Side-chain replacements in a minibinder against L-threonylcarbamoyladenylate synthase

The binder covers a surface near the N-terminus of L-threonylcarbamoyladenylate synthase from Elusimicrobiota. An exposed strand edge offers backbone hydrogen bonds there, flanked by hydrophobic side chains, lysines and a short helix bearing a tyrosine. All structures here are predicted, and every effect on binding is a model's judgement of the interface rather than a measurement.

Target sequence: MRKTLIFKTEEMTPEYMLLAAQALEKGAVAVLPTDTVYGIGTGAFCETAIAEIYRIKERPATSPLQILTGSLRQAHQVARFSPAAEKLAQAYWPGALTAIVPPSDKGKPLARGFAGLGIRVPGNTFLVKLLSLMQAPMACTSANLHGQPVLTDEKGILETFKGKVDYIFLGGTLSPTASSVVDLTGETPVLLREGGIARAALEQTMGLALQGKKEA

Starting design, a 91-residue minibinder: VKSFKLKAPSKDPRFALAGVKRAAREFFEKIRENPDEPILRGTIEAPLPSARRLQAILDFLNELNEQGIGQIIIHTDGRLRIDLEYDRRLQ

Predicted structure:
Amino acid sequence: MRKTLIFKTEEMTPEYMLLAAQALEKGAVAVLPTDTVYGIGTGAFCETAIAEIYRIKERPATSPLQILTGSLRQAHQVARFSPAAEKLAQAYWPGALTAIVPPSDKGKPLARGFAGLGIRVPGNTFLVKLLSLMQAPMACTSANLHGQPVLTDEKGILETFKGKVDYIFLGGTLSPTASSVVDLTGETPVLLREGGIARAALEQTMGLALQGKKEA
Amino acid sequence: VKSFKLKAPSKDPRFALAGVKRAAREFFEKIRENPDEPILRGTIEAPLPSARRLQAILDFLNELNEQGIGQIIIHTDGRLRIDLEYDRRLQ
Repeated sequence: MRKTLIFKTEEMTPEYMLLAAQALEKGAVAVLPTDTVYGIGTGAFCETAIAEIYRIKERPATSPLQILTGSLRQAHQVARFSPAAEKLAQAYWPGALTAIVPPSDKGKPLARGFAGLGIRVPGNTFLVKLLSLMQAPMACTSANLHGQPVLTDEKGILETFKGKVDYIFLGGTLSPTASSVVDLTGETPVLLREGGIARAALEQTMGLALQGKKEA
Repeated sequence: VKSFKLKAPSKDPRFALAGVKRAAREFFEKIRENPDEPILRGTIEAPLPSARRLQAILDFLNELNEQGIGQIIIHTDGRLRIDLEYDRRLQ
């Protein structure tokens, strides 16, 4: 049995934002708008809450959560950035770039056995403010049941998640921009998905060629 | 299913908790008054309180969960709206 606190993001006061940030750090589970789709997330080190997200979504344990931070400074606390990764982050964050980067010592638990973390400072003003009030990053994934369409409007979010999560933050109907995904864990950056940031722009920013999706 | 619009608390945010407590007592009275009804729903409206007072309301609502109110939905769209559901079949 779970009570759900529902906010409209446009009506959030700084006091309510801080209350929510503190709850997320203690393992509250929230559905919230991003610059792509609605996400479901919790404090990234809150293992019980992360397990709850996997149960709610019926998500395979083999599908890692994305790491969201409110700033590049917060991202540096949990991840190591090569010069190429730093250039991309400075050019495109907050925004539609997901960087797969090696964890720092503090970030190793977040990698969950993978070589890198998929990390982003999202291009959503409300979410950046919320993340900036948190001491830890957020672990997050799309707010939909596994195998079902992603949800972009408030009605679908409420029907699916009301009573199942601690918070729902309603940010209207989203016009999603897919993130571009770059693997920066190796010597040569690999473009895993071309989203809102084109390959040519990414290459120009880094001063490096990107490999396409490689089967290696 | 029977649904009740519970007595509205004061418009003063400082009394939101007291109003929510009074409305919750009314809801339990409706539960007792309708022993044959399998599902009862109640709606409480209150002014939107400060963050500290909201936390006090949330702590009180946790006590209602422990007393068998199975689903509590809280909206904060300009005012505080609390939807309660009691399902006698789950008790």

At the start, binder strand 3 lies along the target strand, with I72 hydrogen-bonded to the backbone of target T4, and I74 to that of T4 and I6. From binder helix 2, L58 rests against target K3 and L5, and N62 hydrogen-bonds to K3. Binder L48, P49, A51 and L54 gather around target Y16. Each mutant carries one replacement in the working design, meaning the best binder so far.

N65->E, in helix 2, makes the design more likely to bind, by the model. The asparagine only grazes target M1 and K3, whereas the glutamate hydrogen-bonds to the K3 backbone, and binder L61 also comes against K3. The longer side chain probably supplies reach that asparagine lacks. This mutant becomes the working design.

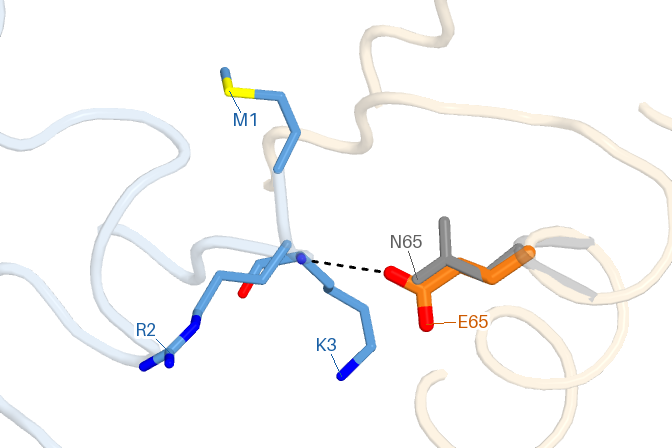
Binder N65->E, with the old side chain in gray, the new one in orange, and target M1, R2 and K3 in blue. Each close-up shows one of several predicted models, with close polar atoms joined by dashes; the text follows the consensus of the predictions, so the two can differ.

With I74->N in strand 3, the model finds binding much less likely. The isoleucine lies against target K3 and L5 while its backbone pairs with T4 and I6. The mutant cannot be placed on the target with confidence, so its contacts are unknown. A polar amide is presumably a poor substitute for a hydrophobic, strand-favoring side chain here. I74 stays.

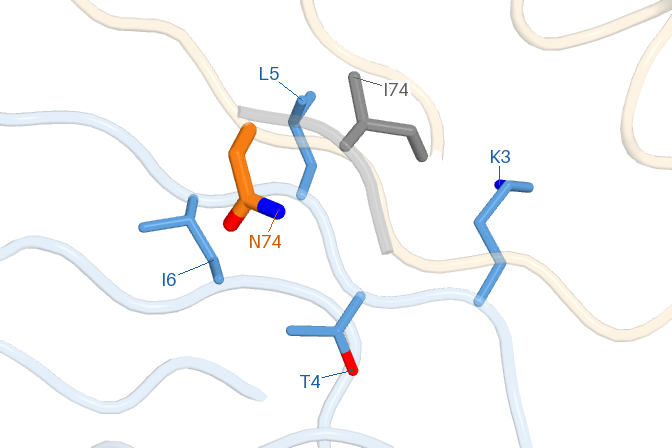
Binder I74->N laid onto the earlier design's pose, with target K3, T4, L5 and I6.

Q71->M, earlier in the same strand, leaves the predicted likelihood of binding about the same. Glutamine brushes target M1, and methionine settles against K3 instead. Further along, binder I73 loses its contact with target I6, and binder T76 its backbone hydrogen bond to that residue. The gain and losses may cancel, and the replacement is not kept.

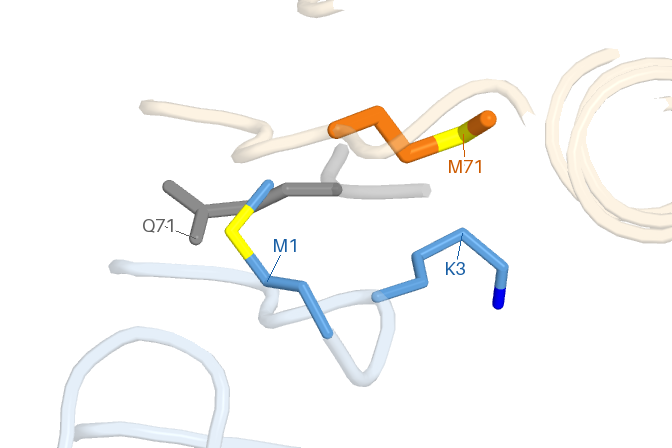
Binder Q71->M beside target M1 and K3.

The strand 3 mutant H75->F is much more likely to bind, according to the model. Histidine hardly reaches target I6, but phenylalanine nestles against L5, F7 and Y16, and its backbone pairs with I6. The nonpolar ring seems well suited to this hydrophobic patch between the target's strand and helix.

The strand pairing also slides by one residue. Binder Q71 takes over from I72 in touching target K3 and pairing with T4, I73 takes the place I74 held, and I72 now lies against target M1, I6 and K162. Ring and register change together, so their contributions cannot be separated. F75 joins E65 in the working design.

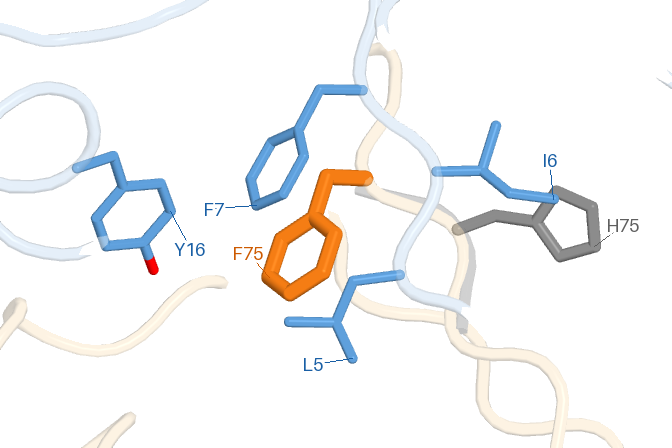
Binder H75->F with target L5, I6, F7 and Y16.

I72->L in strand 3 makes binding much less likely in the prediction. Leucine keeps the contacts with target I6 and K162 and loses only M1, which hardly explains so large an effect. One possibility is that the position depends on isoleucine's shape, since branching at the beta carbon favors an extended strand. The working design keeps I72.

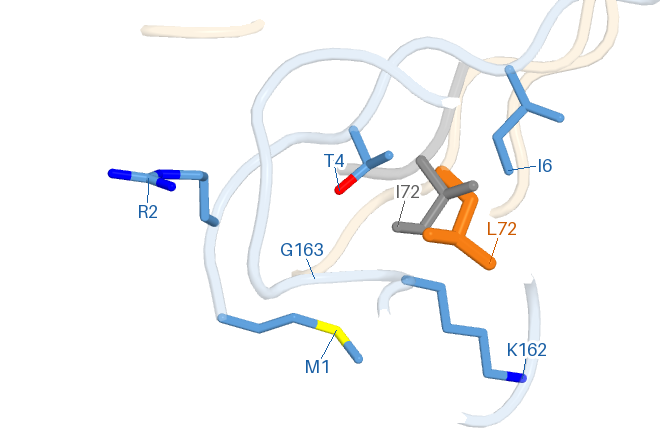
Binder I72->L among target residues including M1, I6 and K162.

At the same position, I72->F gives a mutant that the model rates much less likely to bind. The ring touches target M1 and K162 but no longer I6. Binder E65 loses its hydrogen bond to the target K3 backbone, and binder Q71 its pairing with target T4, suggesting that the extra bulk pries this end of the interface apart. The mutant is set aside.

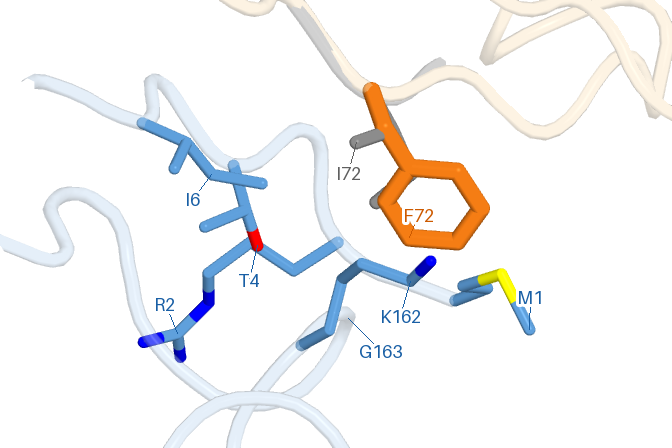
Binder I72->F among target residues including M1, T4, I6 and K162.

E85->M, in strand 4, is about as likely to bind as the working design, by the model. Methionine turns a glancing contact with target M1 into closer packing. That residue is at the very tip of the target chain and may be too mobile to offer much. E85 is retained.

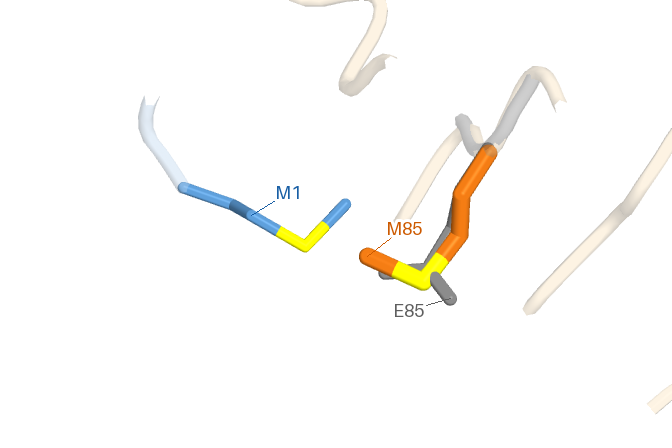
Binder E85->M next to target M1.

Predicted binding becomes far less likely with L58->W in helix 2. Leucine sits against target L5, and with tryptophan the model finds no reliable arrangement of the complex. The large indole probably does not fit where the binder helix meets the target strand. L58 stays.

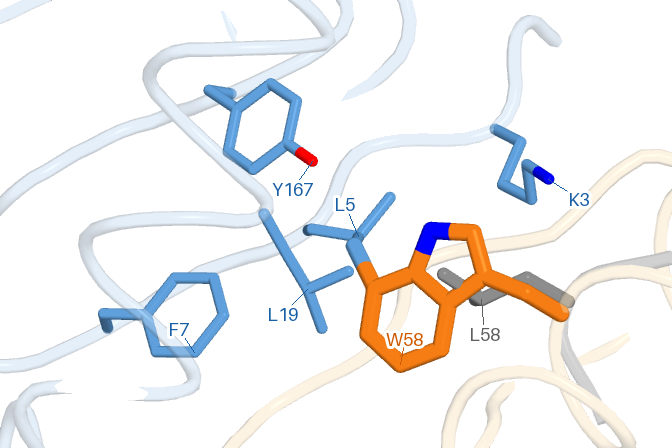
Binder L58->W with target K3, L5, F7, L19 and Y167.

The model judges I73->E, in strand 3, much less likely to bind. Isoleucine covers target K3 and L5 and pairs with the backbone of T4 and I6. Glutamate instead lies by I6 and forms a salt bridge with target K162. The strand slips back toward its earlier register, with binder I72 and I74 pairing with target T4 and binder Q71 letting go. The charge appears to be unwelcome beside L5, and the salt bridge does not make up for the rearrangement. The replacement is dropped.

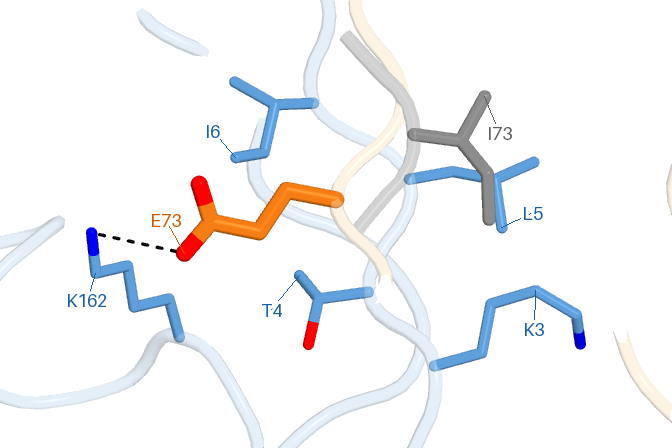
Binder I73->E with target K3, T4, L5, I6 and K162.

G70->Y, at the beginning of strand 3, lowers the modelled likelihood of binding. Tyrosine leans on target M1, which glycine scarcely meets, while binder I72 leaves M1 and displaces Q71 at target K3 and T4. Binder L61 also regains its contact with K3. This partial return to the earlier register may cost more than the ring contributes. G70 is kept.

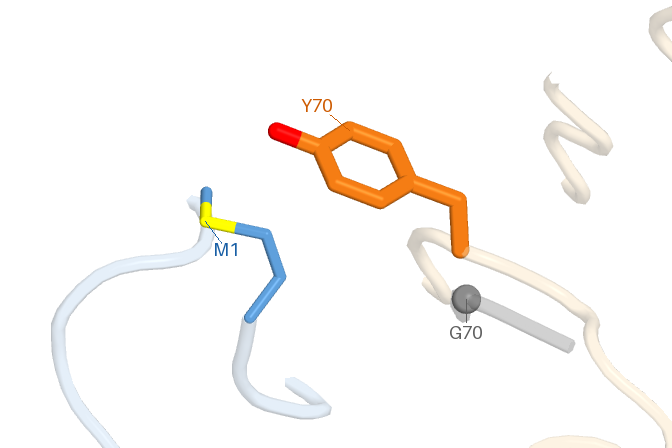
Binder G70->Y next to target M1.

I73->L in strand 3 yields a mutant that is more likely to bind, in the model's estimate. Like isoleucine, leucine lies against target K3 and L5 and pairs with T4 and I6. Elsewhere, binder T76 gains a contact with target K8, and binder E65 loses its hydrogen bond to the K3 backbone. These contacts do not clearly explain the gain, though leucine may seat the strand a little differently. L73 enters the working design alongside E65 and F75.

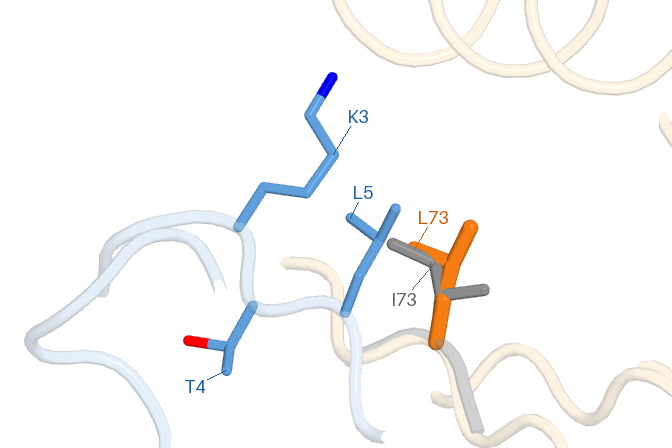
Binder I73->L with target K3, T4 and L5.

With I72->A in strand 3, the design is predicted to be less likely to bind. Alanine still touches target K162 but falls short of M1 and I6, and binder A51 loses its packing against target Y16. The penalty is milder than those seen with leucine or phenylalanine, so a poorly fitting shape may matter more here than lost contact. I72 remains.

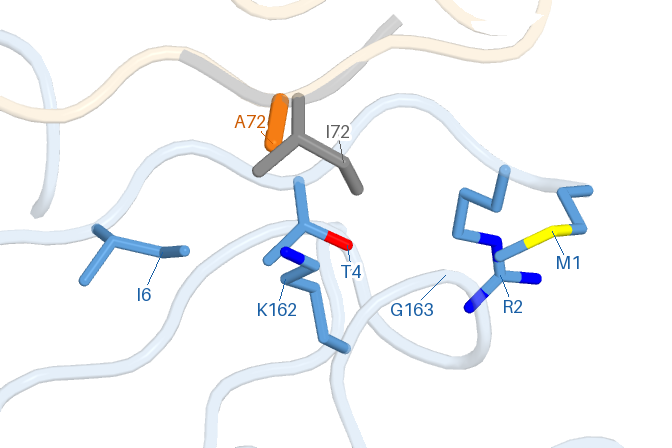
Binder I72->A among target residues including M1, I6 and K162.

L48->I, in the loop before helix 2, makes binding neither more nor less likely to any clear degree, by the model. Leucine rests on target Y16, while isoleucine only skims it. The other binder residues around Y16 may be enough to hold it. The working design is unchanged.

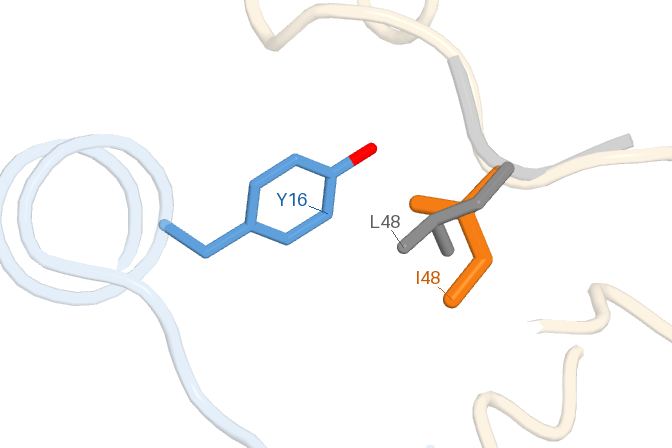
Binder L48->I next to target Y16.

In the same loop, S50->H leaves the computed chance of binding essentially level. Serine is at the fringe of target E15 and Y16, and histidine makes only a faint contact with Y16. Binder A51 loses its backbone hydrogen bond to target E15 without evident cost, which suggests a tolerant edge of the interface. S50 stays.

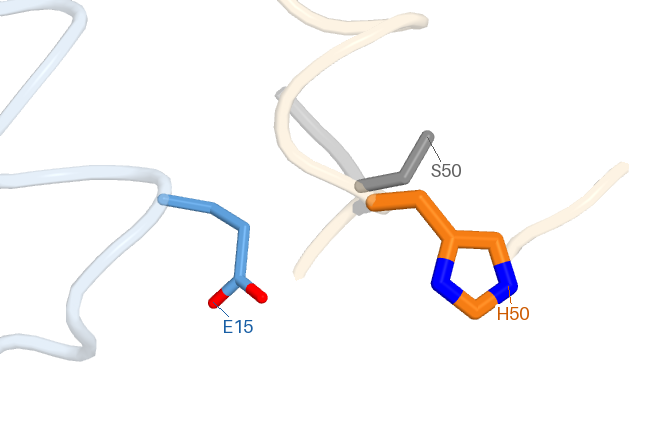
Binder S50->H next to target E15.

The model sees little difference in the likelihood of binding for G70->F in strand 3. Where glycine barely reaches target M1, phenylalanine spreads over M1, R2 and G163, and binder I72 gives up its own M1 contact. Unlike tyrosine, it leaves binder Q71 paired with target T4. A ring is therefore tolerated here, and the contrast could reflect either tyrosine's hydroxyl or the arrival of L73 in between. The replacement is not carried forward.

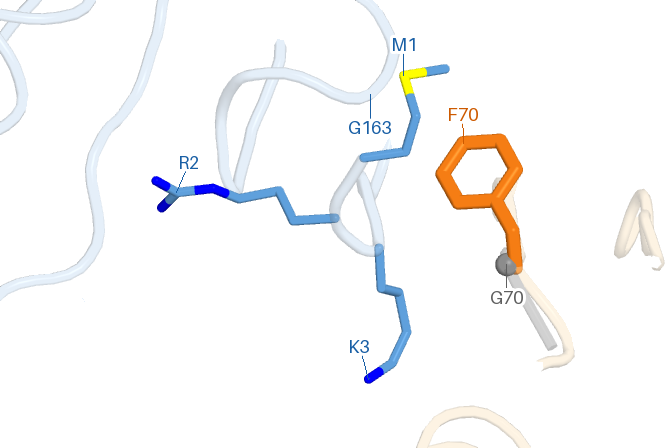
Binder G70->F with target M1, R2, K3 and G163.

The helix 2 mutant L58->A is far less likely to bind, as modelled. Leucine's contact with target L5 disappears, and alanine just grazes target K3, probably leaving a gap. Taken with the tryptophan mutant, this points to a space sized for a medium hydrophobic side chain. L58 is retained.

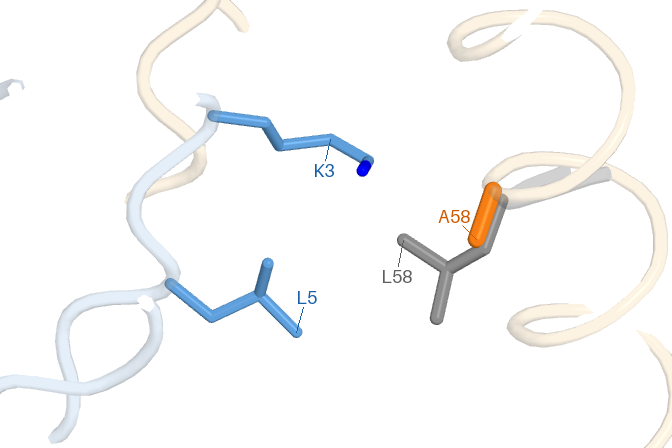
Binder L58->A with target K3 and L5.

L73->K in strand 3 sharply reduces the predicted likelihood of binding. Leucine covers target K3 and L5 in the middle of the strand pairing, and the lysine mutant has no dependable placement on the target. Lysine would put a positive charge near K3 and against nonpolar L5. Since glutamate also fares badly, the position seems to need a hydrophobic side chain. L73 stays.

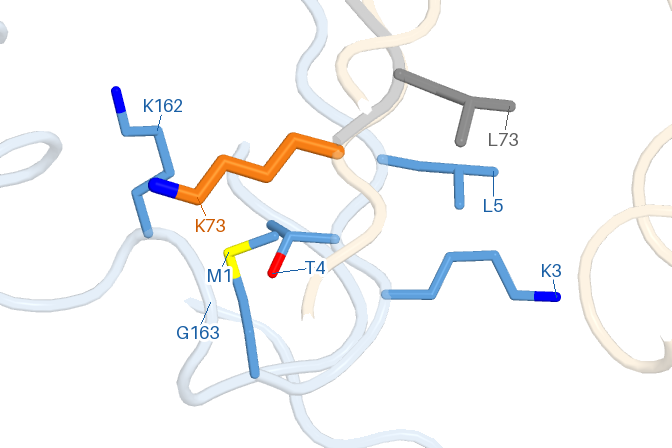
Binder L73->K laid onto the earlier design's pose, with target residues including K3, T4, L5 and K162.

The best design combines N65->E, H75->F and I73->L, and by the model it is much more likely to bind than the starting design. Its interface is predicted with confidence.

Final sequence: VKSFKLKAPSKDPRFALAGVKRAAREFFEKIRENPDEPILRGTIEAPLPSARRLQAILDFLNELEEQGIGQILIFTDGRLRIDLEYDRRLQ

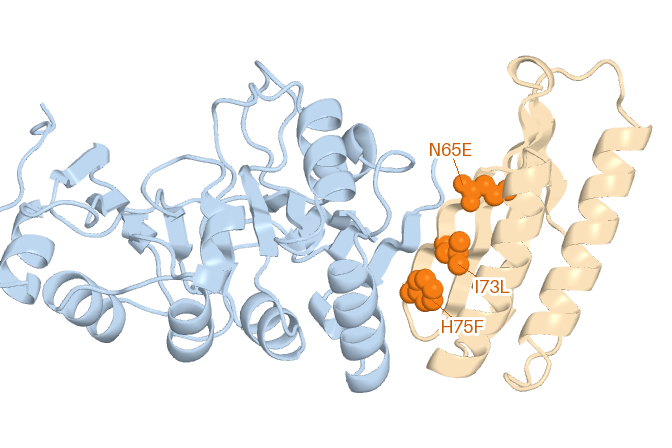
The whole final complex, with the target in pale blue, the binder in pale orange and the side chains that differ from the start as orange spheres.

Against this target, the predictions favor a binder strand that pairs with the backbone of target T4 and I6 through binder positions 71, 73 and 75, with hydrophobic side chains enclosing target L5. Phenylalanine at 75 brings the largest gain and reaches target L5, F7 and Y16. Position 73 does best with leucine among the residues tried, as does 58, while 72 prefers isoleucine against target M1, I6 and K162. Isoleucine is also favored over asparagine at 74, though that comparison comes from the earlier register.

Around this core, binder N62 hydrogen-bonds to target K3, and binder L48, P49, A51 and L54 surround target Y16. Glutamate at 65 helps when introduced, although its hydrogen bond is absent from the final model. Extra packing on target M1 from binder positions 70 or 85 brings no predicted benefit. The predictions argue against a charge of either sign at 73, a much larger or smaller side chain at 58, a change of shape at 72, and replacements that pull the strand out of the register it adopts with F75.